Client: Which surface of the target does this minibinder cover?

Consultant: The target is an NlpC/P60 domain-containing protein from Schleiferilactobacillus. The 91-residue binder covers a helical face, the neighbouring loops with their aspartates and a tyrosine, and a hydrophobic patch near the C-terminus. All structures and binding effects here come from computational prediction, not laboratory measurement.

Client: Here is the target sequence: MTKSINLDQVIGYMVVLQSHRITYSMAGSRTGADGTADCSGALYAALRAGGATDAGYVLDTDTLPAWLAYNGFIEIASNGAWSAQRGDVFIWGEKSQSAGGNGHTGIFVNEREIINCNYPENGIAIDQYHAFWEKAHRPYYRAYRYDAANARANQQVLDK

And here is the starting binder: NKYKNSAFNLAVAKAAVVLGHAAKKAKEAGFVEEAEKDIKKAAKNEKKELKKFLKENYPDVYDSMDEEDEKDLEKIFDEALKMSLRELKRQ

A model of the two together, with the target as the first chain:
């Protein structure tokens, strides 16, 4: 049986990482387990805390879209306008070209704000998405939204 | 376009999860050196299974794949392999 992802638990975990004053590093645990994380590592750990599946490794921004689909997220924007909502995941960088320092990711806490682990703020912060994106020189972006019915449909295809 | 991306992502995810779990399990069992060779061999098989999955479940997507789609799938899958091997070698 496929379990639903609890987006409030995902966001709550990001807040817990923030409260622990996790700092930014791409070299450590990447999840906050050693006191450091990066953008995709923190998000992966938070999604796991909300019920997402164990990928077997800590994802990066190139491998995250496939795993999001596996967990029922639908791509709702590819460098086009969308009305963001709580729980939406964004990924900066074009497909297959976002890994490492070339991309960024986080999760919306509401229609305008994201919680994300980033280098400039040396850890977990709540930022105004549009201003943050503008400051980063308007990178190419994709957005993903969880849909429980899609999660069930995908699981049926995955189960043989 | 979005349907195609969803199908590709699901196929890649299915194959990559096999590699990630194999690496994690081998690390927990202490088979690091032999496991690396086995995981690389499994990666070649999972690439074949990925296309088989698309053909069986999303035949219209499979039939519409072009060279750029193939390169994108290969690059994303190779990244997943790299990250799985990194996890295998992490203490």
């Amino acid at each position: 049986m496929t379990k639903s992802i609890n987006l409030d638990q995902v966001i709550g975990y990001m807040v817990v990482l923030q409260s622990h004053r996790i700092t930014y590093s791409m070299a450590g645990s990447r999840t906050g387990a050693d006191g450091t994380a990066d953008c995709s590592g923190a998000l992966y750990a938070a999604l796991r805390a909300g019920g997402a599946t164990d990928a077997g490794y800590v994802l990066d921004t190139d491998t995250l879209p496939a795993w999001l689909a596996y967990n029922g997220f639908i791509e709702i924007a590819s460098n086009g306008a969308w009305s963001a909502q709580r729980g939406d995941v964004f990924i900066w960088g074009e497909k297959s070209q976002s890994a490492g320092g070339n991309g960024h990711t986080g999760i919306f806490v509401n229609e305008r704000e994201i919680i994300n682990c980033n280098y400039p703020e040396n850890g977990i912060a709540i930022d105004q998405y549009h201003a943050f994106w503008e400051k980063a020189h308007r990178p190419y972006y994709r957005a993903y939204r969880y849909d429980a019915a899609n999660a069930r449909a995908n699981q049926q295809v995955l189960d043989k | 376009n979005k349907y195609k991306n969803s199908a590709f992502n699901l196929a890649v995810a299915k194959a990559a999860v096999v590699l990630g779990h194999a690496a994690k399990k081998a690390k927990e069992a202490g088979f690091v050196e032999e496991a690396e060779k086995d995981i690389k061999k499994a990666a070649k098989n999972e690439k074949k299974e990925l296309k088989k999955f698309l053909k069986e479940n999303y035949p219209d997507v499979y039939d519409s794949m072009d060279e750029e789609d193939e390169k994108d799938l290969e690059k994303i899958f190779d990244e997943a392999l790299k990250m799985s091997l990194r996890e295998l070698k992490r203490q």

What does Leu10→Glu do in the binder's helix 1?

Consultant: Leu10 rests against the target's Asn154 and Leu158. The variant ranks far lower than the reference, meaning the best design so far, which is now the starting one. It has no reliable predicted pose, probably because a carboxylate is costly to bury in a largely nonpolar contact.

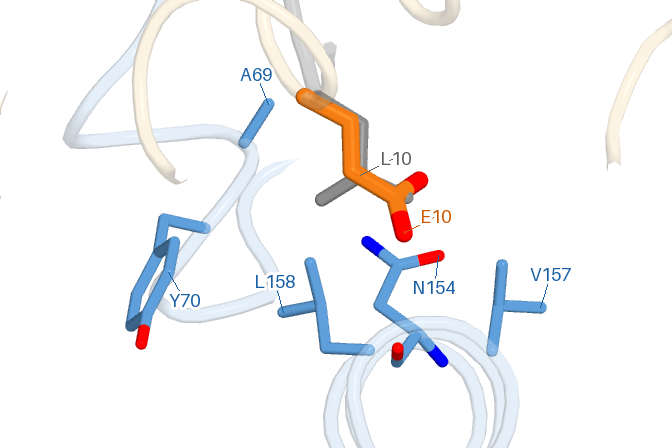
Leu10→Glu laid onto the earlier design's pose, with the old side chain gray, the new one orange and target residues, including Asn154 and Leu158, blue. Dashes in these pictures mark polar contacts in a single prediction; only those that persist from model to model count as bonds in the text.

Client: And Ala13→Thr, a turn along?

Consultant: Ala13 sits against the target's Ala66 and Tyr70. Computed binding goes down sharply, and the binder cannot be placed with confidence. The space likely suits a methyl group better than a branched, polar side chain.

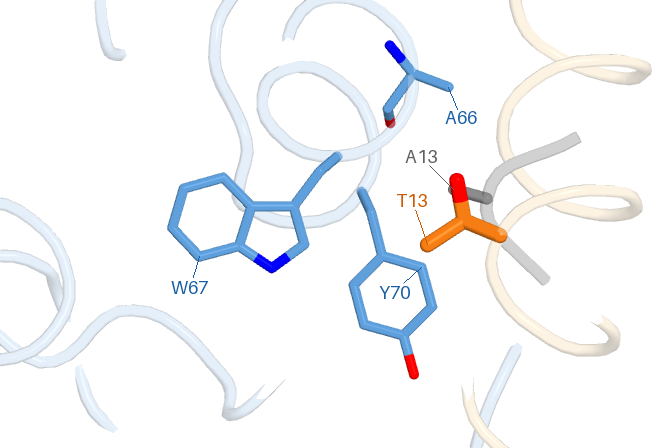
Ala13→Thr beside target Ala66, Trp67 and Tyr70.

Client: What about Glu79→Lys in helix 4?

Consultant: Glu79 touches the target's Asp60 and Thr63, with its negative charge close to both Asp60 and Asp62. This variant ranks higher and becomes the reference. Lys79 forms salt bridges with both aspartates and still meets Thr63. Turning repulsion into attraction probably outweighs the loss of binder Lys75's hydrogen bond to the backbone of target Ser96.

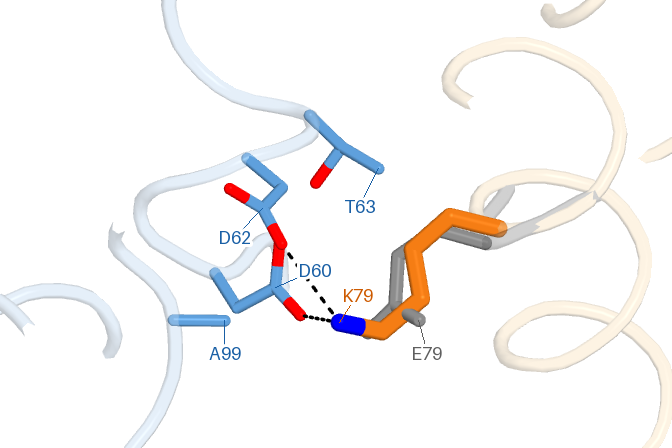
Glu79→Lys with target Asp60, Asp62 and Thr63.

Client: How does Phe53→Met fare in helix 2?

Consultant: Phe53 covers the target's Val157 and Leu158. The edit is expected to hurt, so phenylalanine stays. Methionine only grazes Val157, suggesting that a slender, flexible chain covers this hydrophobic patch less well than a broad ring.

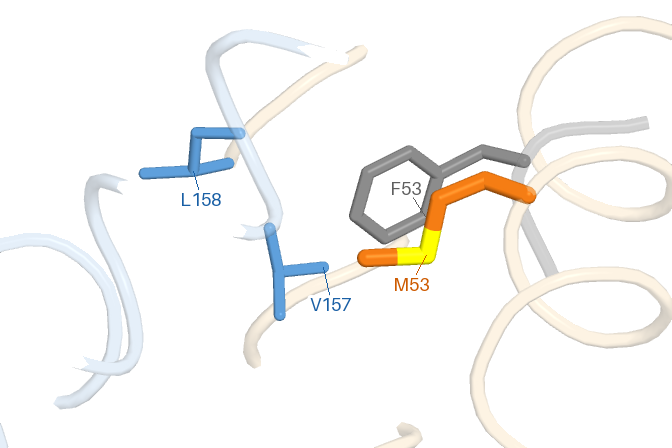
Phe53→Met next to target Val157 and Leu158.

Client: Back in helix 1, what happens with Gly20→Leu?

Consultant: Gly20 lightly brushes the target's Ala55, Gly56 and Tyr57. The variant ranks far lower and has no dependable pose. The helix probably passes too close to this loop to accommodate leucine.

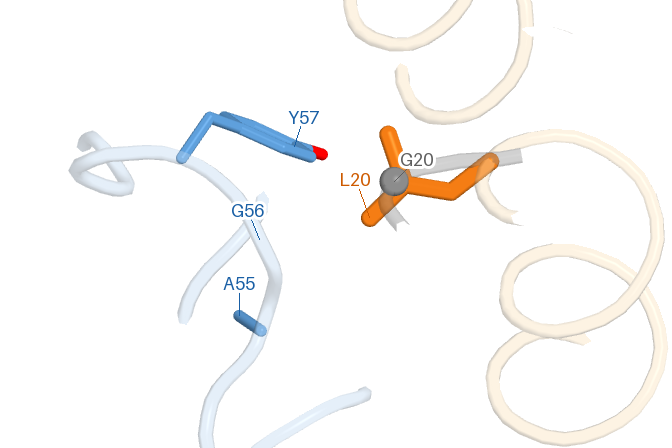
Gly20→Leu alongside target Ala55, Gly56 and Tyr57.

Client: And Lys24→Phe, further along that helix?

Consultant: Lys24 makes a salt bridge with the target's Asp54. With phenylalanine, the design is expected to be a much weaker binder, and its placement becomes uncertain. A bulky nonpolar ring cannot pair with aspartate's charge, which may account for the drop.

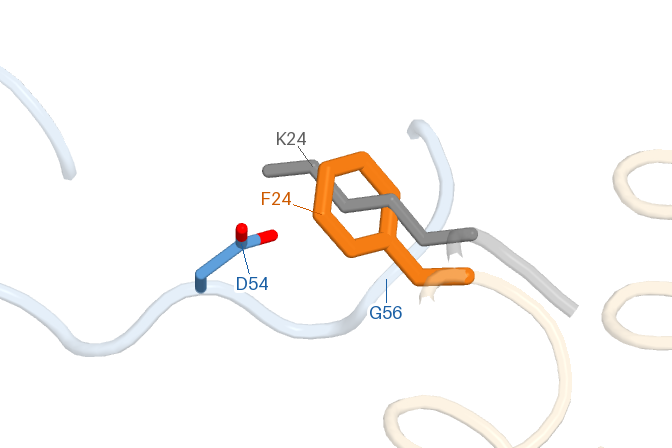
Lys24→Phe near target Asp54 and Gly56.

Client: What does Asn9→Asp do, earlier in helix 1?

Consultant: Asn9 lies against the target's Pro65 and Ala66. Computed binding goes down. Aspartate keeps both contacts but brings a negative charge near target Glu75, so repulsion is a likely cause. Elsewhere, binder Asp72 loses its salt bridge to target Lys95.

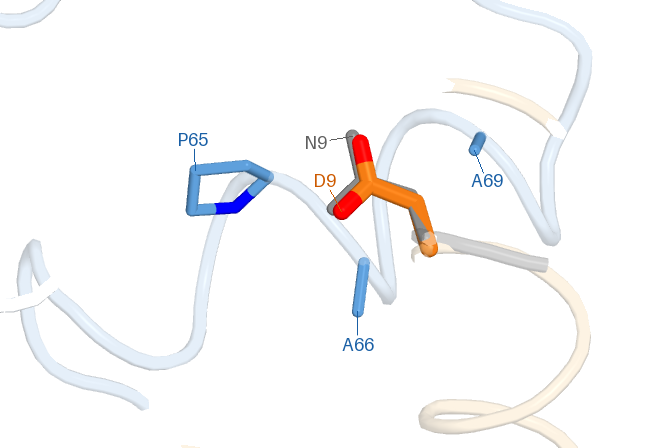
Asn9→Asp with target Pro65, Ala66 and Ala69.

Client: How about Ala80→Met in helix 4?

Consultant: Ala80 makes only glancing contact with the target's Tyr57 and Thr63. The variant ranks lower. Methionine settles against Thr63, but binder Lys79 loses its contact there, and binder Asp72 and Lys75 lose interactions with target Lys95 and Ser96. The extra bulk may displace its neighbours.

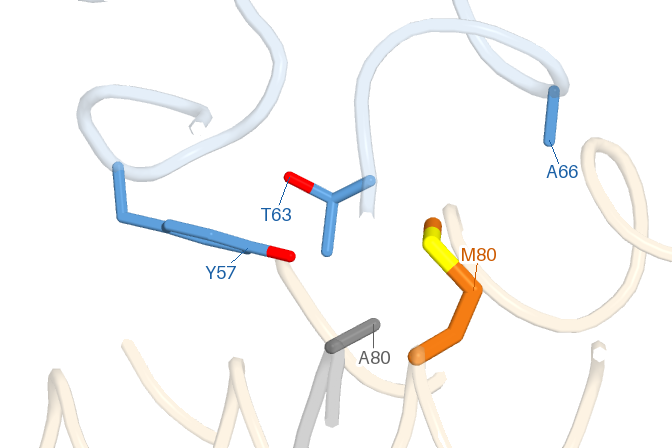
Ala80→Met among target Tyr57, Thr63 and Ala66.

Client: What comes of His21→Gln in helix 1?

Consultant: His21 hydrogen-bonds to the backbone of the target's Asp54. Computed binding goes up substantially, and Gln21 joins Lys79 in the reference. Glutamine bonds to the same backbone, while binder Asn5 loses its hydrogen bond to target Glu75, so the contacts do not explain the gain. Perhaps the flexible amide bonds with better geometry.

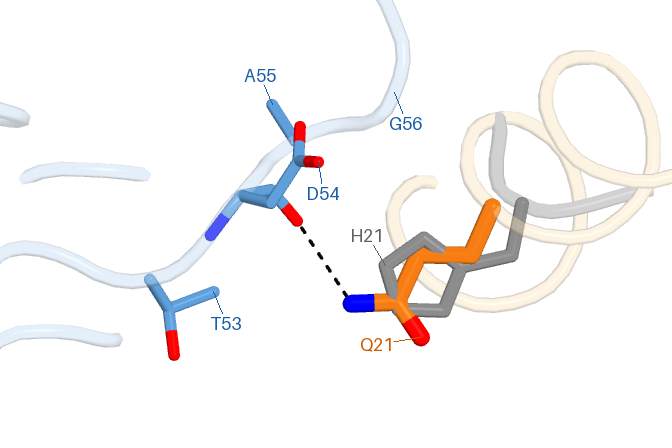
His21→Gln beside target Thr53, Asp54, Ala55 and Gly56.

Client: And Gln21→Asn at that same position?

Consultant: Gln21 holds that bond to target Asp54. Asparagine ranks far lower, so glutamine stays. The hydrogen bond survives here too, so its presence alone cannot distinguish the three residues. Being one methylene shorter than glutamine, asparagine may have to strain to make it.

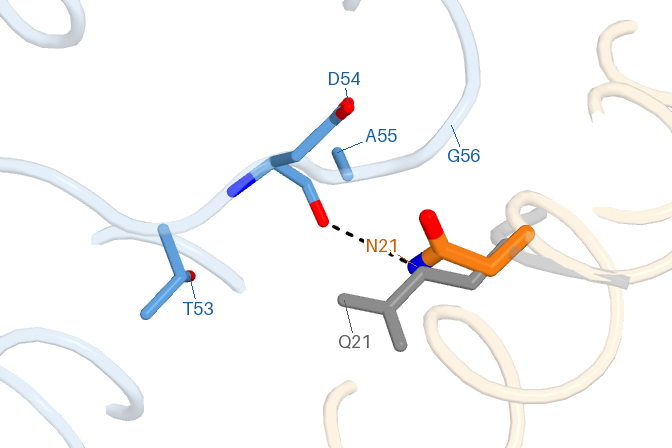
Gln21→Asn with the target loop from Thr53 to Gly56.

Client: What about Ile76→Arg in helix 4?

Consultant: In this reference, Ile76 leans on the target's Asp62 and Ser96. The edit is expected to hurt considerably. Arginine finds no consistent partner, binder Lys79 loses its salt bridge to target Asp60, and binder Met83 loses contact with target Leu59. The long, charged chain may unsettle this stretch of helix in the present design.

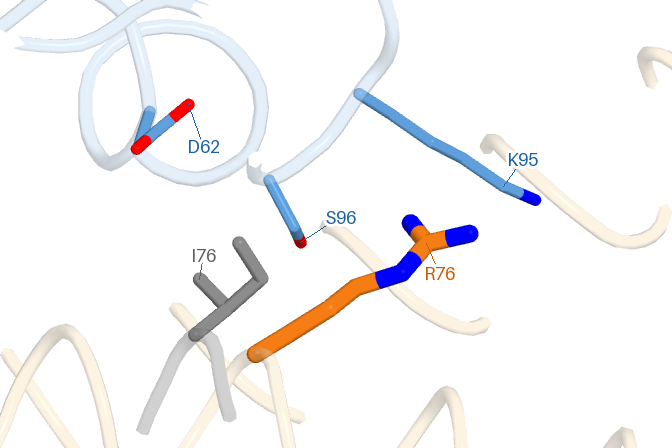
Ile76→Arg near target Asp62, Lys95 and Ser96.

Client: How does Lys24→His compare, in helix 1?

Consultant: Lys24 touches the target's Asp54 and Gly56 and pairs with the aspartate's charge, though it also lies near the target's positive Arg48. Histidine ranks lower. It keeps the Gly56 contact and offers Asp54 a hydrogen bond in place of the salt bridge. That partial substitute could explain why it costs less than phenylalanine.

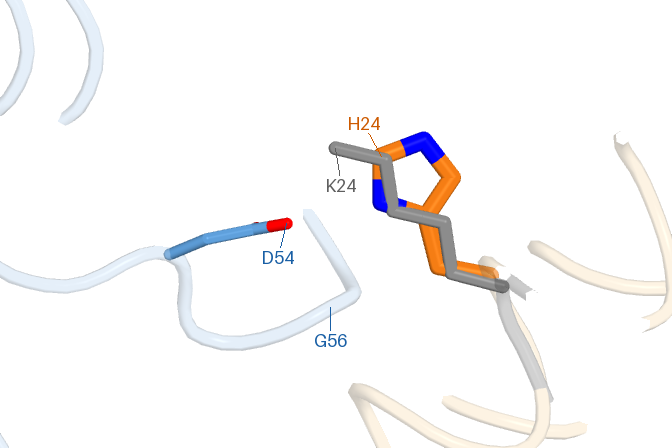
Lys24→His next to target Asp54 and Gly56.

Client: What does Ser84→Ile do in helix 4?

Consultant: Ser84 scarcely reaches the target's Tyr57. This variant is expected to be a stronger binder, and it becomes the reference. Isoleucine packs against the tyrosine, and the added nonpolar contact probably more than compensates for binder Lys79 no longer touching target Thr63.

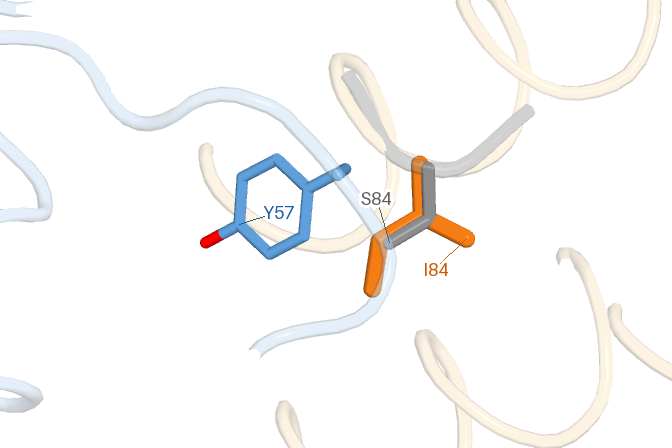
Ser84→Ile beside target Tyr57.

Client: With Ile84 in place, what does Ile76→Arg do?

Consultant: Ile76 now rests on the target's Ser96 alone. Computed binding is essentially unchanged, and the reference keeps isoleucine. Arginine sits near the like charge of target Lys95, and binder Met83 again loses target Leu59. The contacts do not clearly explain why the earlier penalty disappears, though Ile84 may steady the helix enough to tolerate the edit.

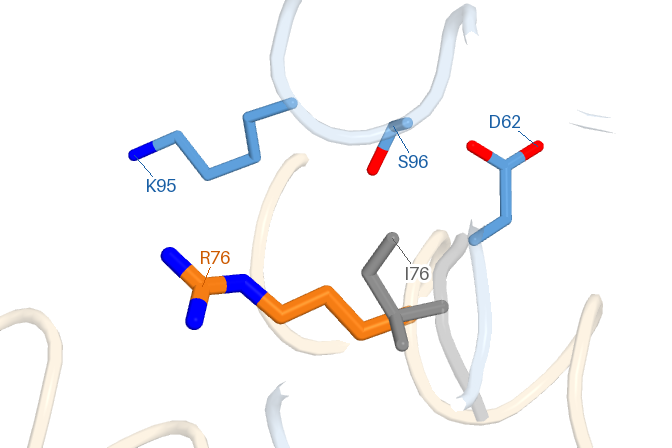
Ile76→Arg with target Asp62, Lys95 and Ser96.

Client: And Gly20→Leu in helix 1 of this reference?

Consultant: Gly20 just skims the target's Ala55 and Gly56. Once more the variant ranks far lower. This time leucine is modelled against target Tyr57, but binder Gln21 loses its hydrogen bond to target Asp54, and binder Lys24 stops packing against that residue. This fits the idea that leucine wedges the helix away from the loop.

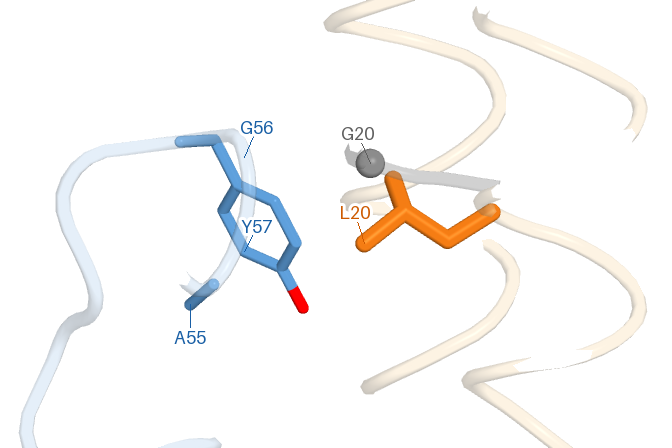
Gly20→Leu near target Ala55, Gly56 and Tyr57.

Client: How about Met83→Leu in helix 4?

Consultant: Met83 lies against the target's Tyr57, Leu59 and Asp60. The edit is expected to help and is carried forward. Leucine keeps the same partners, and its less flexible chain may seat the binder better. Contacts in helix 1 shift too: binder Ala16 meets target Tyr57, binder Lys14 hydrogen-bonds to the backbone of target Leu158, and binder Asn9 trades target Pro65 for Ala69.

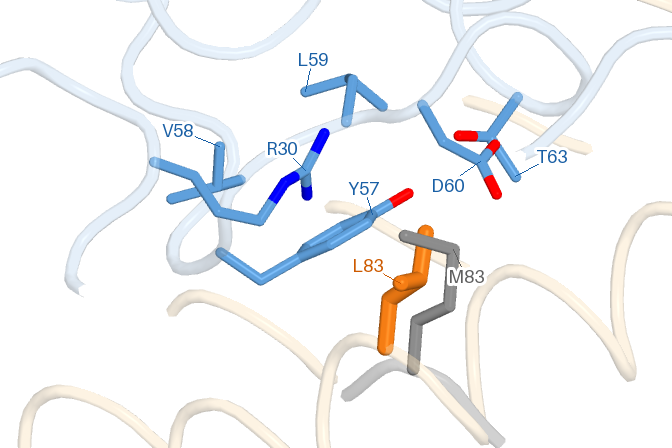
Met83→Leu amid target residues including Tyr57, Leu59 and Asp60.

Client: What happens with Ile84→Leu next door?

Consultant: Ile84 presses on the target's Tyr57. Computed binding goes down, so isoleucine stays. Leucine still touches the tyrosine, and new contacts include a salt bridge from binder Glu87 to target Arg30. However, the contacts just gained by binder Asn9, Lys14 and Ala16 disappear. The different branching may favor helix 4 at the expense of helix 1.

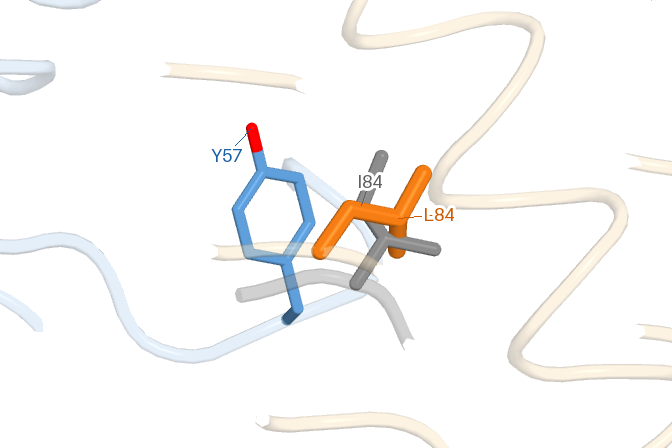
Ile84→Leu alongside target Tyr57.

Client: Which design ranks highest overall?

Consultant: The one combining Glu79→Lys, His21→Gln, Ser84→Ile and Met83→Leu. It ranks far higher than the start, and its interface is predicted with confidence. Its sequence is: NKYKNSAFNLAVAKAAVVLGQAAKKAKEAGFVEEAEKDIKKAAKNEKKELKKFLKENYPDVYDSMDEEDEKDLEKIFDKALKLILRELKRQ

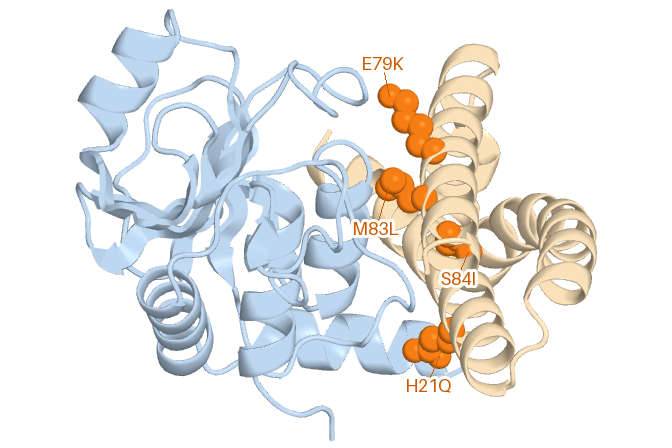
The whole final complex, with the target pale blue, the binder pale orange and side chains that differ from the start as orange spheres.

Client: So what does this target want from a binder?

Consultant: The predictions favor a close fit along helices 1 and 4, supported by helix 2. On the binder, Leu10 and Phe53 supply nonpolar bulk against the target's C-terminal helix, while Leu83 and Ile84 cover target Tyr57. Shape matters as well as hydrophobicity, since methionine at 53 or 83 and leucine at 84 rank lower.

At the target's acidic loop, they favor binder Lys79 near target Asp60 and Asp62, although only the Asp62 salt bridge persists in the final model. Target Asp54 is best served by binder Lys24 at its charge and binder Gln21 at its backbone, where histidine and asparagine rank far lower.

They also favor keeping the binder small at Ala13, Gly20 and Ala80, because a light contact need not mean spare room. By these predictions, a binder should avoid acidic side chains at positions 9, 10 and 79, rings in place of Lys24, and arginine at 76, which is at best neutral.